Engineer: This site on YdeE, a putative transcriptional regulator, mixes greasy and aromatic side chains with charges of both signs. A minibinder has to cover the former without stranding the latter.

The target is: MTIQQHSGFYVVGVAARTDNTAERNGKGKIGEIWHRLLRDNLAAKIPNKLGIDLIAVYTDYEKDHSGQYTYLLGLPVSSIHNVPAKFVAKHIPGGRYAVVTSNRGPVTKVVPETWQRIWSMSVAELGGTRSFRADYEVYDQRSADPEKAQIEVYVGLR

The starting binder is: GYSPDDAFILAALALEAAQDLLEVYRAMPPEQLRERLEIKRRGRRRLARRRREADDGDDGSGGFDFDHIDEIFADHIAELEALLRQ

Predicted starting complex, target first:
Amino acid sequence: MTIQQHSGFYVVGVAARTDNTAERNGKGKIGEIWHRLLRDNLAAKIPNKLGIDLIAVYTDYEKDHSGQYTYLLGLPVSSIHNVPAKFVAKHIPGGRYAVVTSNRGPVTKVVPETWQRIWSMSVAELGGTRSFRADYEVYDQRSADPEKAQIEVYVGLR
Amino acid sequence: GYSPDDAFILAALALEAAQDLLEVYRAMPPEQLRERLEIKRRGRRRLARRRREADDGDDGSGGFDFDHIDEIFADHIAELEALLRQ
Repeated sequence: MTIQQHSGFYVVGVAARTDNTAERNGKGKIGEIWHRLLRDNLAAKIPNKLGIDLIAVYTDYEKDHSGQYTYLLGLPVSSIHNVPAKFVAKHIPGGRYAVVTSNRGPVTKVVPETWQRIWSMSVAELGGTRSFRADYEVYDQRSADPEKAQIEVYVGLR
Repeated sequence: GYSPDDAFILAALALEAAQDLLEVYRAMPPEQLRERLEIKRRGRRRLARRRREADDGDDGSGGFDFDHIDEIFADHIAELEALLRQ
């Protein structure tokens, strides 16, 4: 786990309002969002792409991890101008982020396990107090094989 | 939280759709192309198994567009095969 500071950027994709209770109880939106992105080939249609890494964003927190939030799945972009109405744009604020790297393994196991680790970390272990402005997961080439995936989770700090 | 079956299939397919836009394959060396081809073929086989399970039972996979997702796999596989023949 490391601390990074970076300037802000935008992610454009498809989004839904959800919460962790709904996601655990089979009433979630995250799986539907991944399915929509792929089925409609939406990633190819996002304008102004800065790269090909898929970004999953948790933002617009009602309160903390126990409340509602917006989940967005998309790509980083250089501009939000001329974004089609079917897409949503979200800002990842500039600032400090705790970068927590997953173990390598099946993506359906390592991503939830990494969040469990984050939730169990003290402020000292994480390197700061969570801001709950934006958190994100980066799906780069290390995640190309979903059976042997590794992803990085960026946790926003105050 | 993902459902294990749906989440695994969707994660594999979404990562391929976002990271491996068809034009990016043209820049890859042959060993990477072969690795991606194996990943796509495995994903397509899993999609076929998942489809049979959905047809045989009511497992809550309603709304998943198996035909369209299979088409996407087929397109990626065809491009990878063509590049490896060069």

Analyst: The structures, and the binding verdicts drawn from them, are computed rather than measured. The binder's first helix lies against target Trp34, His35, Leu38 and Pro146. Its third offers arginines to target Asp145 and Glu147, and its fourth meets target His35 and Arg39.

Engineer: Each mutant alters the best binder so far, the working design. Would ordering Leu10 to Tyr, Leu15 to Phe, Gln19 to Leu and Val24 to Tyr give me a better binder?

Analyst: No, a far worse one is predicted. Leu10 normally rests on target Trp34 and His35, while the other three make little contact. The mutant has no reliable placement, so the cause is unclear.

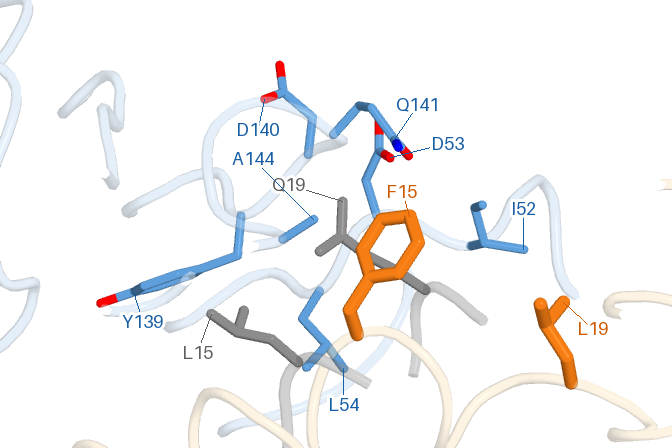
Leu15 to Phe and Gln19 to Leu near target Ile52 and Tyr139, with old side chains gray, new ones orange and target residues blue. Dashes in these pictures mark polar contacts in a single prediction; only those that persist from model to model count as bonds in the text.

Engineer: Does Leu13 to Phe, Ala18 to Val, Arg36 to Ile and Ile72 to Tyr enhance affinity?

Analyst: No, predicted affinity is greatly diminished. Positions 13, 18 and 72 ordinarily meet target Leu38, Leu75 and Arg39, respectively. Enlarging all three may cause crowding, but no dependable complex emerges to show it.

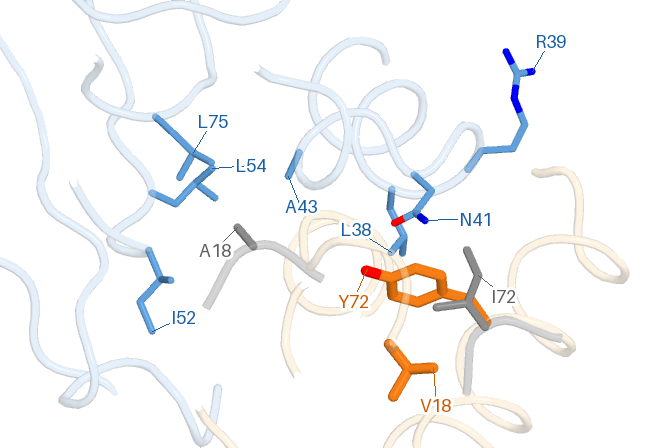
Ala18 to Val and Ile72 to Tyr, overlaid on the earlier pose near target Leu38, Arg39 and Leu75.

Engineer: Would Phe64 to Tyr compromise the binder's hold?

Analyst: Yes, severely in the prediction. This loop phenylalanine leans on target His35, and one added hydroxyl leaves the docking uncertain. Perhaps that group lacks room or a hydrogen-bond partner.

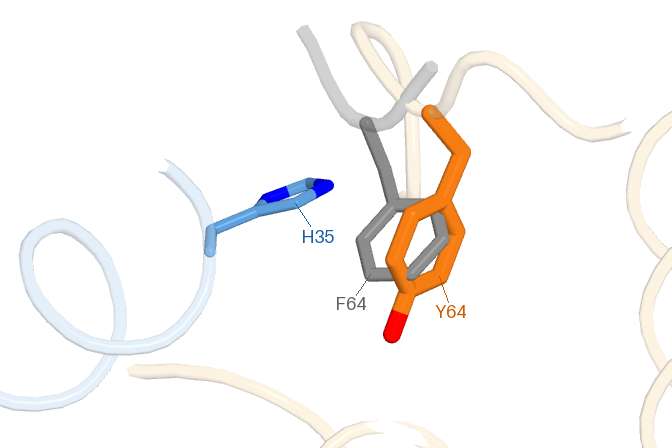
Phe64 to Tyr beside target His35.

Engineer: Would Leu10 to Val, Gln19 to Tyr, Leu21 to Met and Phe64 to Leu be a better order?

Analyst: No, it is expected to bind far worse and finds no convincing pose. Both Leu10 and Phe64 touch target His35, so shrinking them may leave its ring poorly covered.

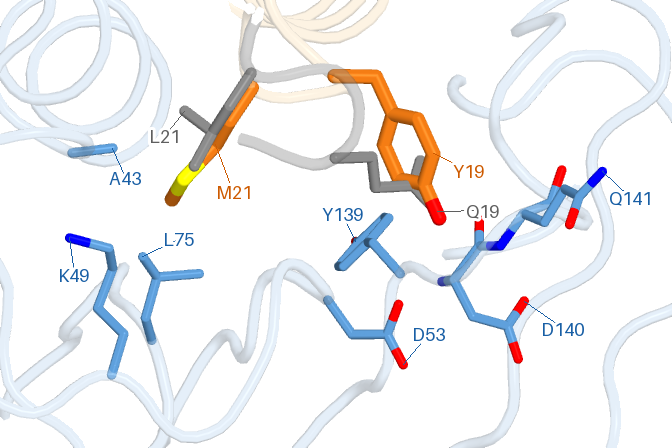
Gln19 to Tyr and Leu21 to Met, with target Lys49, Asp53 and Tyr139.

Engineer: Does Ile69 to Phe show enhanced affinity?

Analyst: Yes, greatly enhanced by prediction, and it becomes the working design. In the fourth helix, isoleucine contacts target His35 and Arg39; phenylalanine also reaches Leu38. Its broad ring plausibly fills that space better. Binder Arg36 gains a hydrogen bond to the target's Ala144 backbone, though binder Leu13, Ala14 and Ile72 lose some packing.

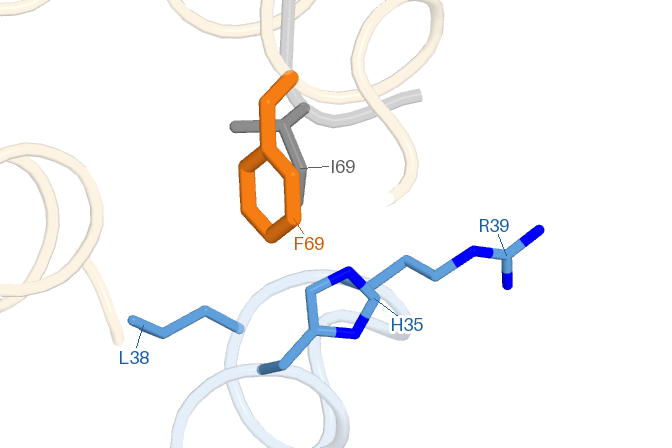
Ile69 to Phe among target His35, Leu38 and Arg39.

Engineer: Would Ala17 to Ser loosen the hold?

Analyst: Yes, the modelled hold is far weaker. This first-helix residue keeps its backbone hydrogen bond with target Ala44. Binder Arg36 loses its bond to target Ala144 while binder Leu15 gains packing, which hardly explains so large a drop.

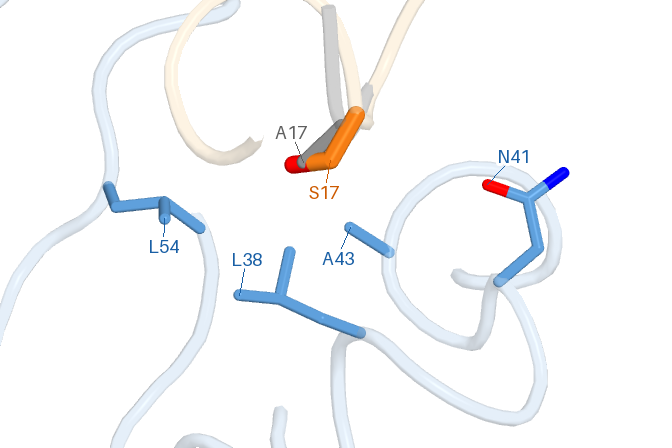
Ala17 to Ser near target Leu38, Asn41, Ala43 and Leu54.

Engineer: Would ordering Ala12 to Glu, Arg36 to His, Asp65 to Glu and His68 to Met improve my binder?

Analyst: No, the prediction is far worse, with no trustworthy pose. Ala12 normally sits against target Pro146, where a charge might be unwelcome. The other three all supply hydrogen bonds, and Asp65 also forms a salt bridge with target Arg39, so several losses are possible.

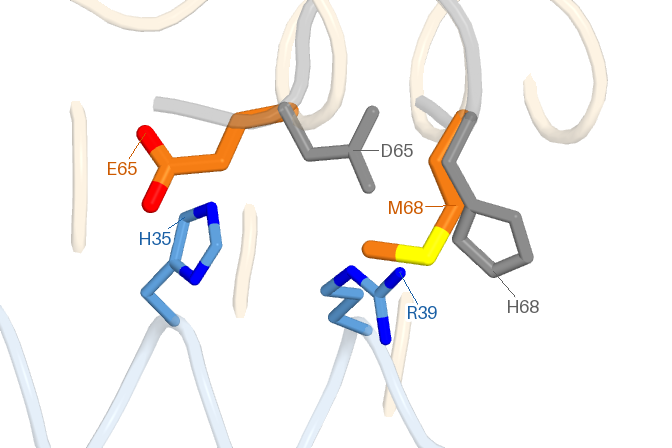
Asp65 to Glu and His68 to Met, overlaid on the earlier pose by target His35 and Arg39.

Engineer: Is affinity enhanced with Ala11 to Phe, Gln19 to Trp, Gly63 to Gln and Ile72 to Trp?

Analyst: No, computed affinity falls sharply. Position 11 extends beyond target Pro146 to Trp34, Val107 and Tyr139, and Trp19 hydrogen-bonds to the target's Ile52 backbone. But binder Arg36 and Asp65 lose hydrogen bonds, and Trp72 finds no lasting partner. The added bulk may shift the binder off established contacts.

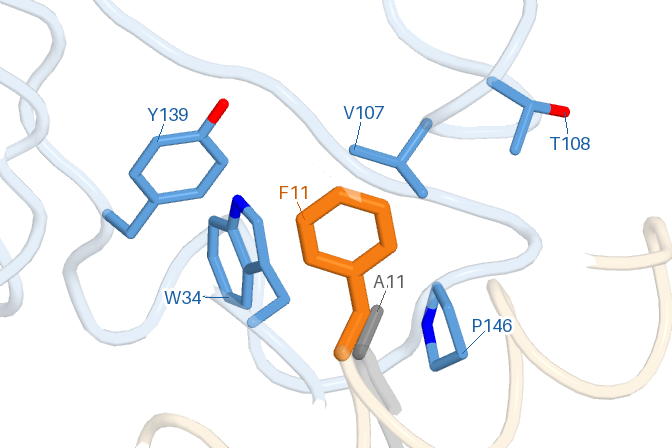
Ala11 to Phe among target Trp34, Val107, Tyr139 and Pro146.

Engineer: Would Phe8 to Met, Leu15 to Val, Ala17 to Ser and His68 to Val compromise the hold?

Analyst: Unlikely; it is predicted to tighten, and all four enter the working design. Met8 keeps target Thr108, Pro146 and Glu147, letting go of Pro106. Val15 adds target Ala144, and Val68 still lies against target Arg39 without histidine's hydrogen bond. Binder Arg36 switches its hydrogen bond to target Gln141. Ser17, harmful alone, now only grazes the target, so its effect apparently depends on context. No single mutation can take the credit.

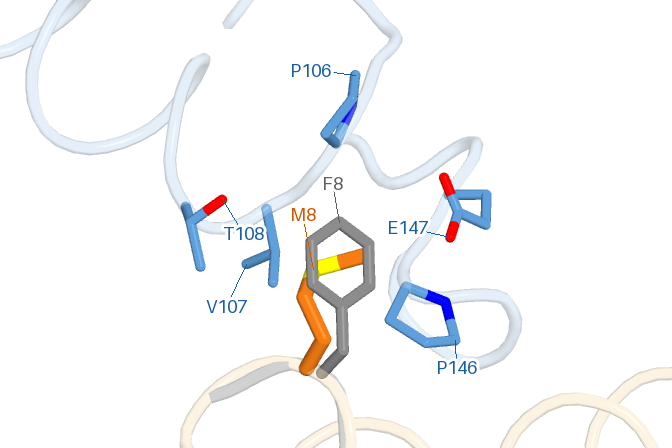
Phe8 to Met beside target Pro106, Thr108, Pro146 and Glu147.

Engineer: Would I get a better binder from Gly1 to Leu, Met8 to Tyr, Ala12 to Leu and Ile39 to Pro?

Analyst: No, a far worse one is expected, and its placement is uncertain. Positions 8 and 12 grow where they meet target Pro146. Proline could also distort the third helix, where Ile39 contacts target Asp145.

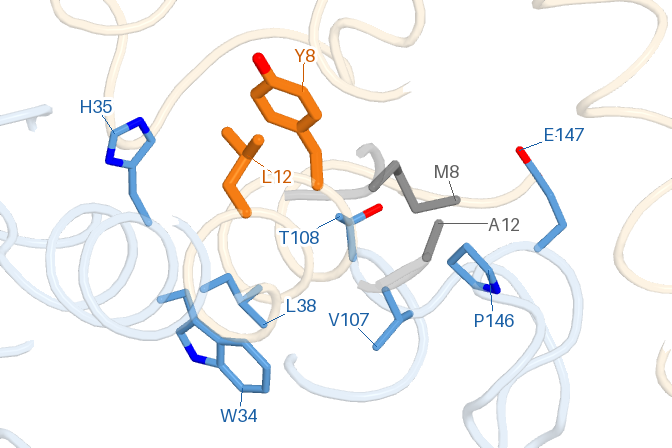
Met8 to Tyr and Ala12 to Leu, overlaid on the earlier pose near target Thr108, Pro146 and Glu147.

Engineer: Does Asp55 to Glu, Ile72 to Gln, Glu79 to Ile and Ala82 to Glu raise affinity?

Analyst: Yes, predicted affinity is enhanced, making this the working design. Ile72 only brushes target Leu38, whereas glutamine's amide hydrogen-bonds to that residue's backbone. Binder Ala14 and Ile39 also gain packing. The other three mutations make no sustained target contact, so Gln72 is the likeliest contributor, though it is not isolated here.

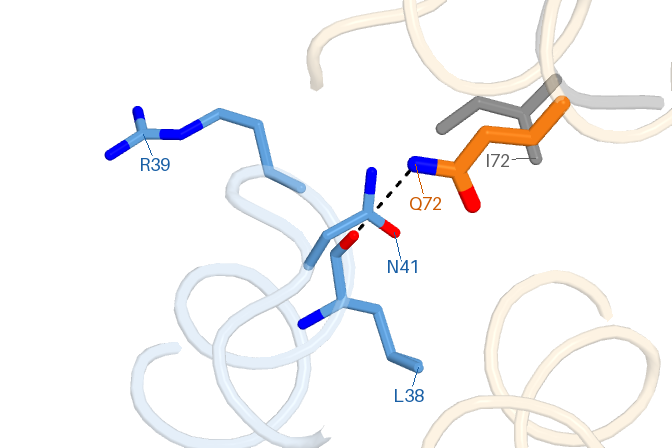
Ile72 to Gln near target Leu38, Arg39 and Asn41.

Engineer: Would Leu10 to Phe, Ala12 to Ile, Arg36 to Ala and Arg42 to Lys weaken the hold?

Analyst: Yes, drastically in the model, which settles on no clear pose. Two packed positions grow, and Arg36's bond to target Gln141 is removed. Lysine keeps the charge but lacks the forked head with which Arg42 bridges target Asp145 and Glu147. Any of these could matter.

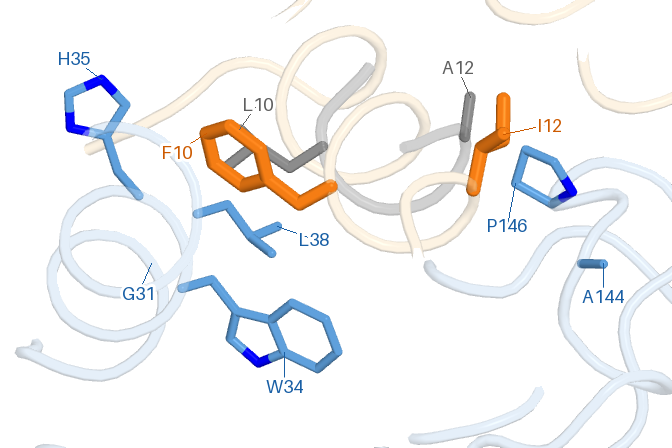
Leu10 to Phe and Ala12 to Ile near target Trp34, His35, Leu38 and Pro146.

Engineer: Would ordering Phe69 to Ala give me a better binder?

Analyst: No, a far worse one by prediction. The packing on target His35, Leu38 and Arg39 disappears, as does binder Asp65's salt bridge to Arg39. The ring seems to support its neighbour's contacts as well as its own.

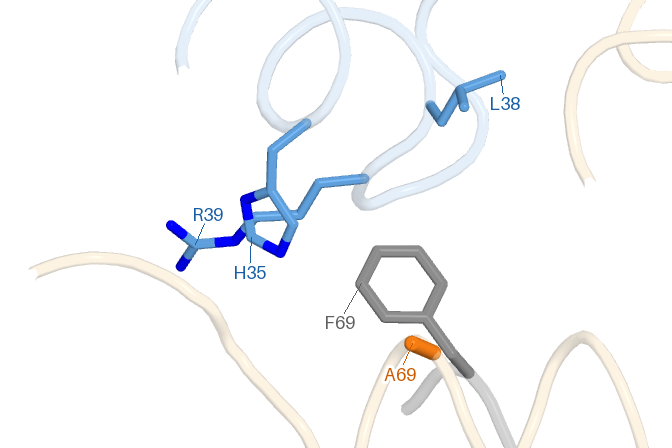
Phe69 to Ala facing target His35, Leu38 and Arg39.

Engineer: Does Ala18 to Ile, Arg46 to Met, Asp65 to Gly and Gln72 to Thr enhance affinity?

Analyst: No, it is predicted to be greatly diminished. Ile18 adds target Ala43, but the other mutations remove salt bridges to target Glu147 and Arg39 and the hydrogen bond to target Leu38. The extra packing apparently cannot repay those polar losses.

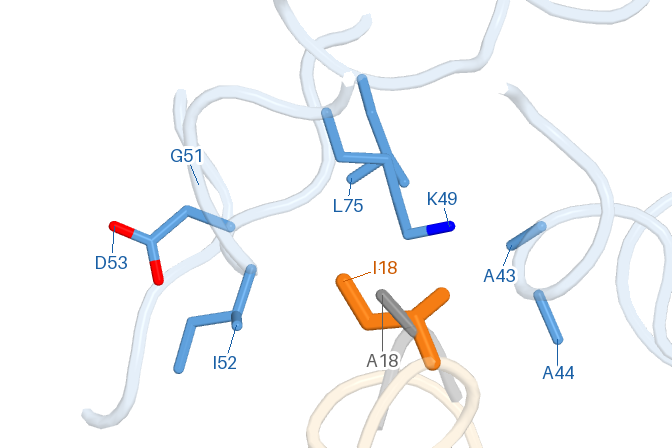
Ala18 to Ile among target Ala43, Ile52 and Leu75.

Engineer: Would Leu10 to Tyr, Leu13 to Asp, Gly63 to Ala and Gln72 to Asn compromise the hold?

Analyst: Yes, a far weaker hold is expected, without a credible pose. Aspartate puts a charge near greasy target Leu38, and asparagine may fall short of its backbone. Leu10 is replaced again too, though never on its own.

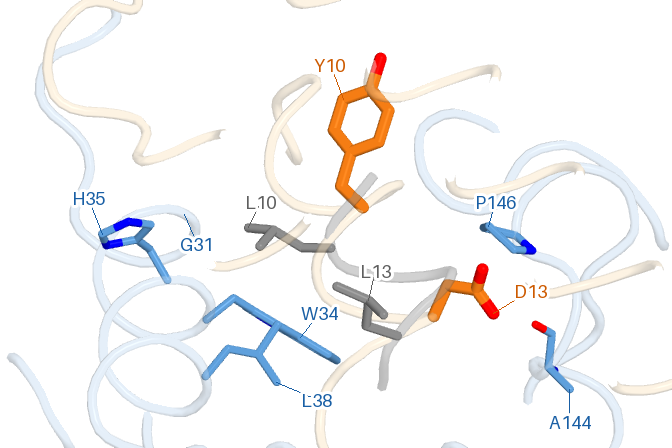
Leu10 to Tyr and Leu13 to Asp near target Trp34, His35 and Leu38.

Engineer: Would Gln72 to Gly be a better order?

Analyst: No, it is predicted to bind worse. The hydrogen bond to the target's Leu38 backbone vanishes with nothing replacing it. That suggests the amide helps, although glycine may also destabilize the helix.

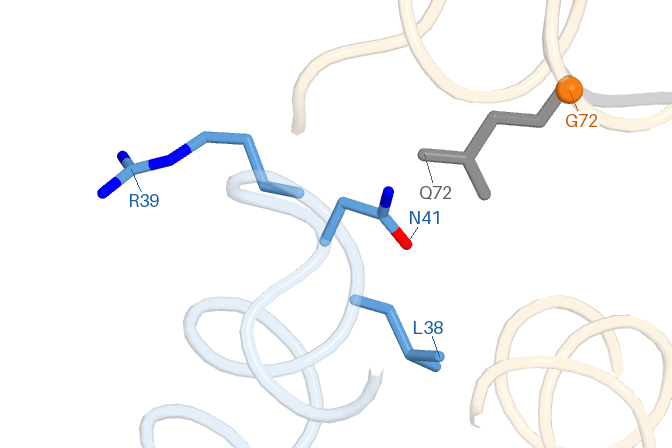
Gln72 to Gly near target Leu38, Arg39 and Asn41.

Engineer: Does Gly1 to Val, Gln19 to Phe, Arg36 to Leu and Phe69 to Tyr show enhanced affinity?

Analyst: No, modelled affinity is much diminished. Tyr69 keeps the ring's packing and hydrogen-bonds to target His35, while Phe19 spreads onto target Lys49 and Gly51. However, Leu36 cannot bond to target Gln141, and binder Asp65 loses its backbone bond to His35. Those losses may outweigh the gains.

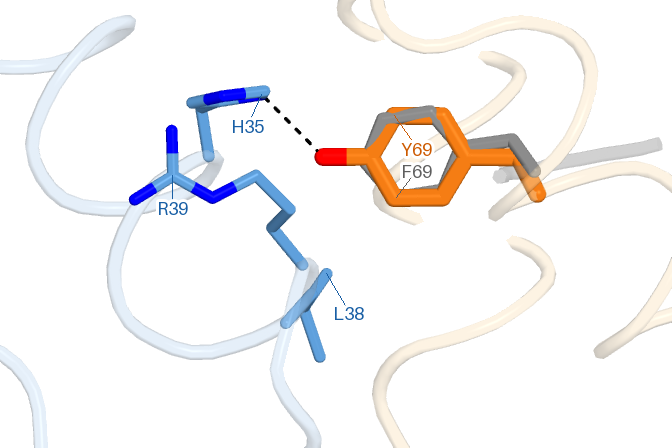
Phe69 to Tyr among target His35, Leu38 and Arg39.

Engineer: Which design is best overall?

Analyst: The one combining Met8, Val15, Ser17, Glu55, Val68, Phe69, Gln72, Ile79 and Glu82. It is predicted to bind far better than the start, with a confidently modelled interface.

Its sequence is: GYSPDDAMILAALAVESAQDLLEVYRAMPPEQLRERLEIKRRGRRRLARRRREAEDGDDGSGGFDFDVFDEQFADHIAILEELLRQ

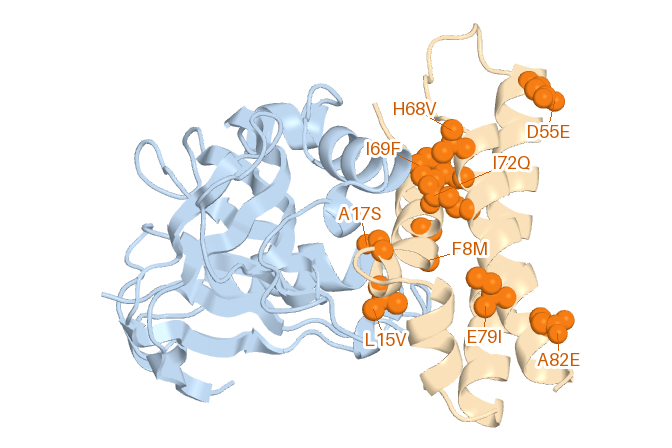
The final complex, target pale blue and binder pale orange, with side chains that differ from the start as orange spheres.

Engineer: What does this target want from a binder?

Analyst: The predictions favor nonpolar cover around target His35, Leu38 and Arg39, with binder Phe69 and Phe64 best supported by single mutations. They retain Leu10 against target Trp34, and Met8 and a small Ala12 against target Pro146.

Around that packing they favor well-placed polar partners: Gln72 for the target's Leu38 backbone, Asp65 for its Arg39, Arg36 for its Gln141, and Arg42 and Arg46 for its acidic Asp145 and Glu147 loop.

They disfavor alanine at 69, a hydroxyl on Phe64 and glycine at 72. Enlarging the first helix's packed residues or trading polar partners for grease also fares badly, though that evidence comes from combined mutations.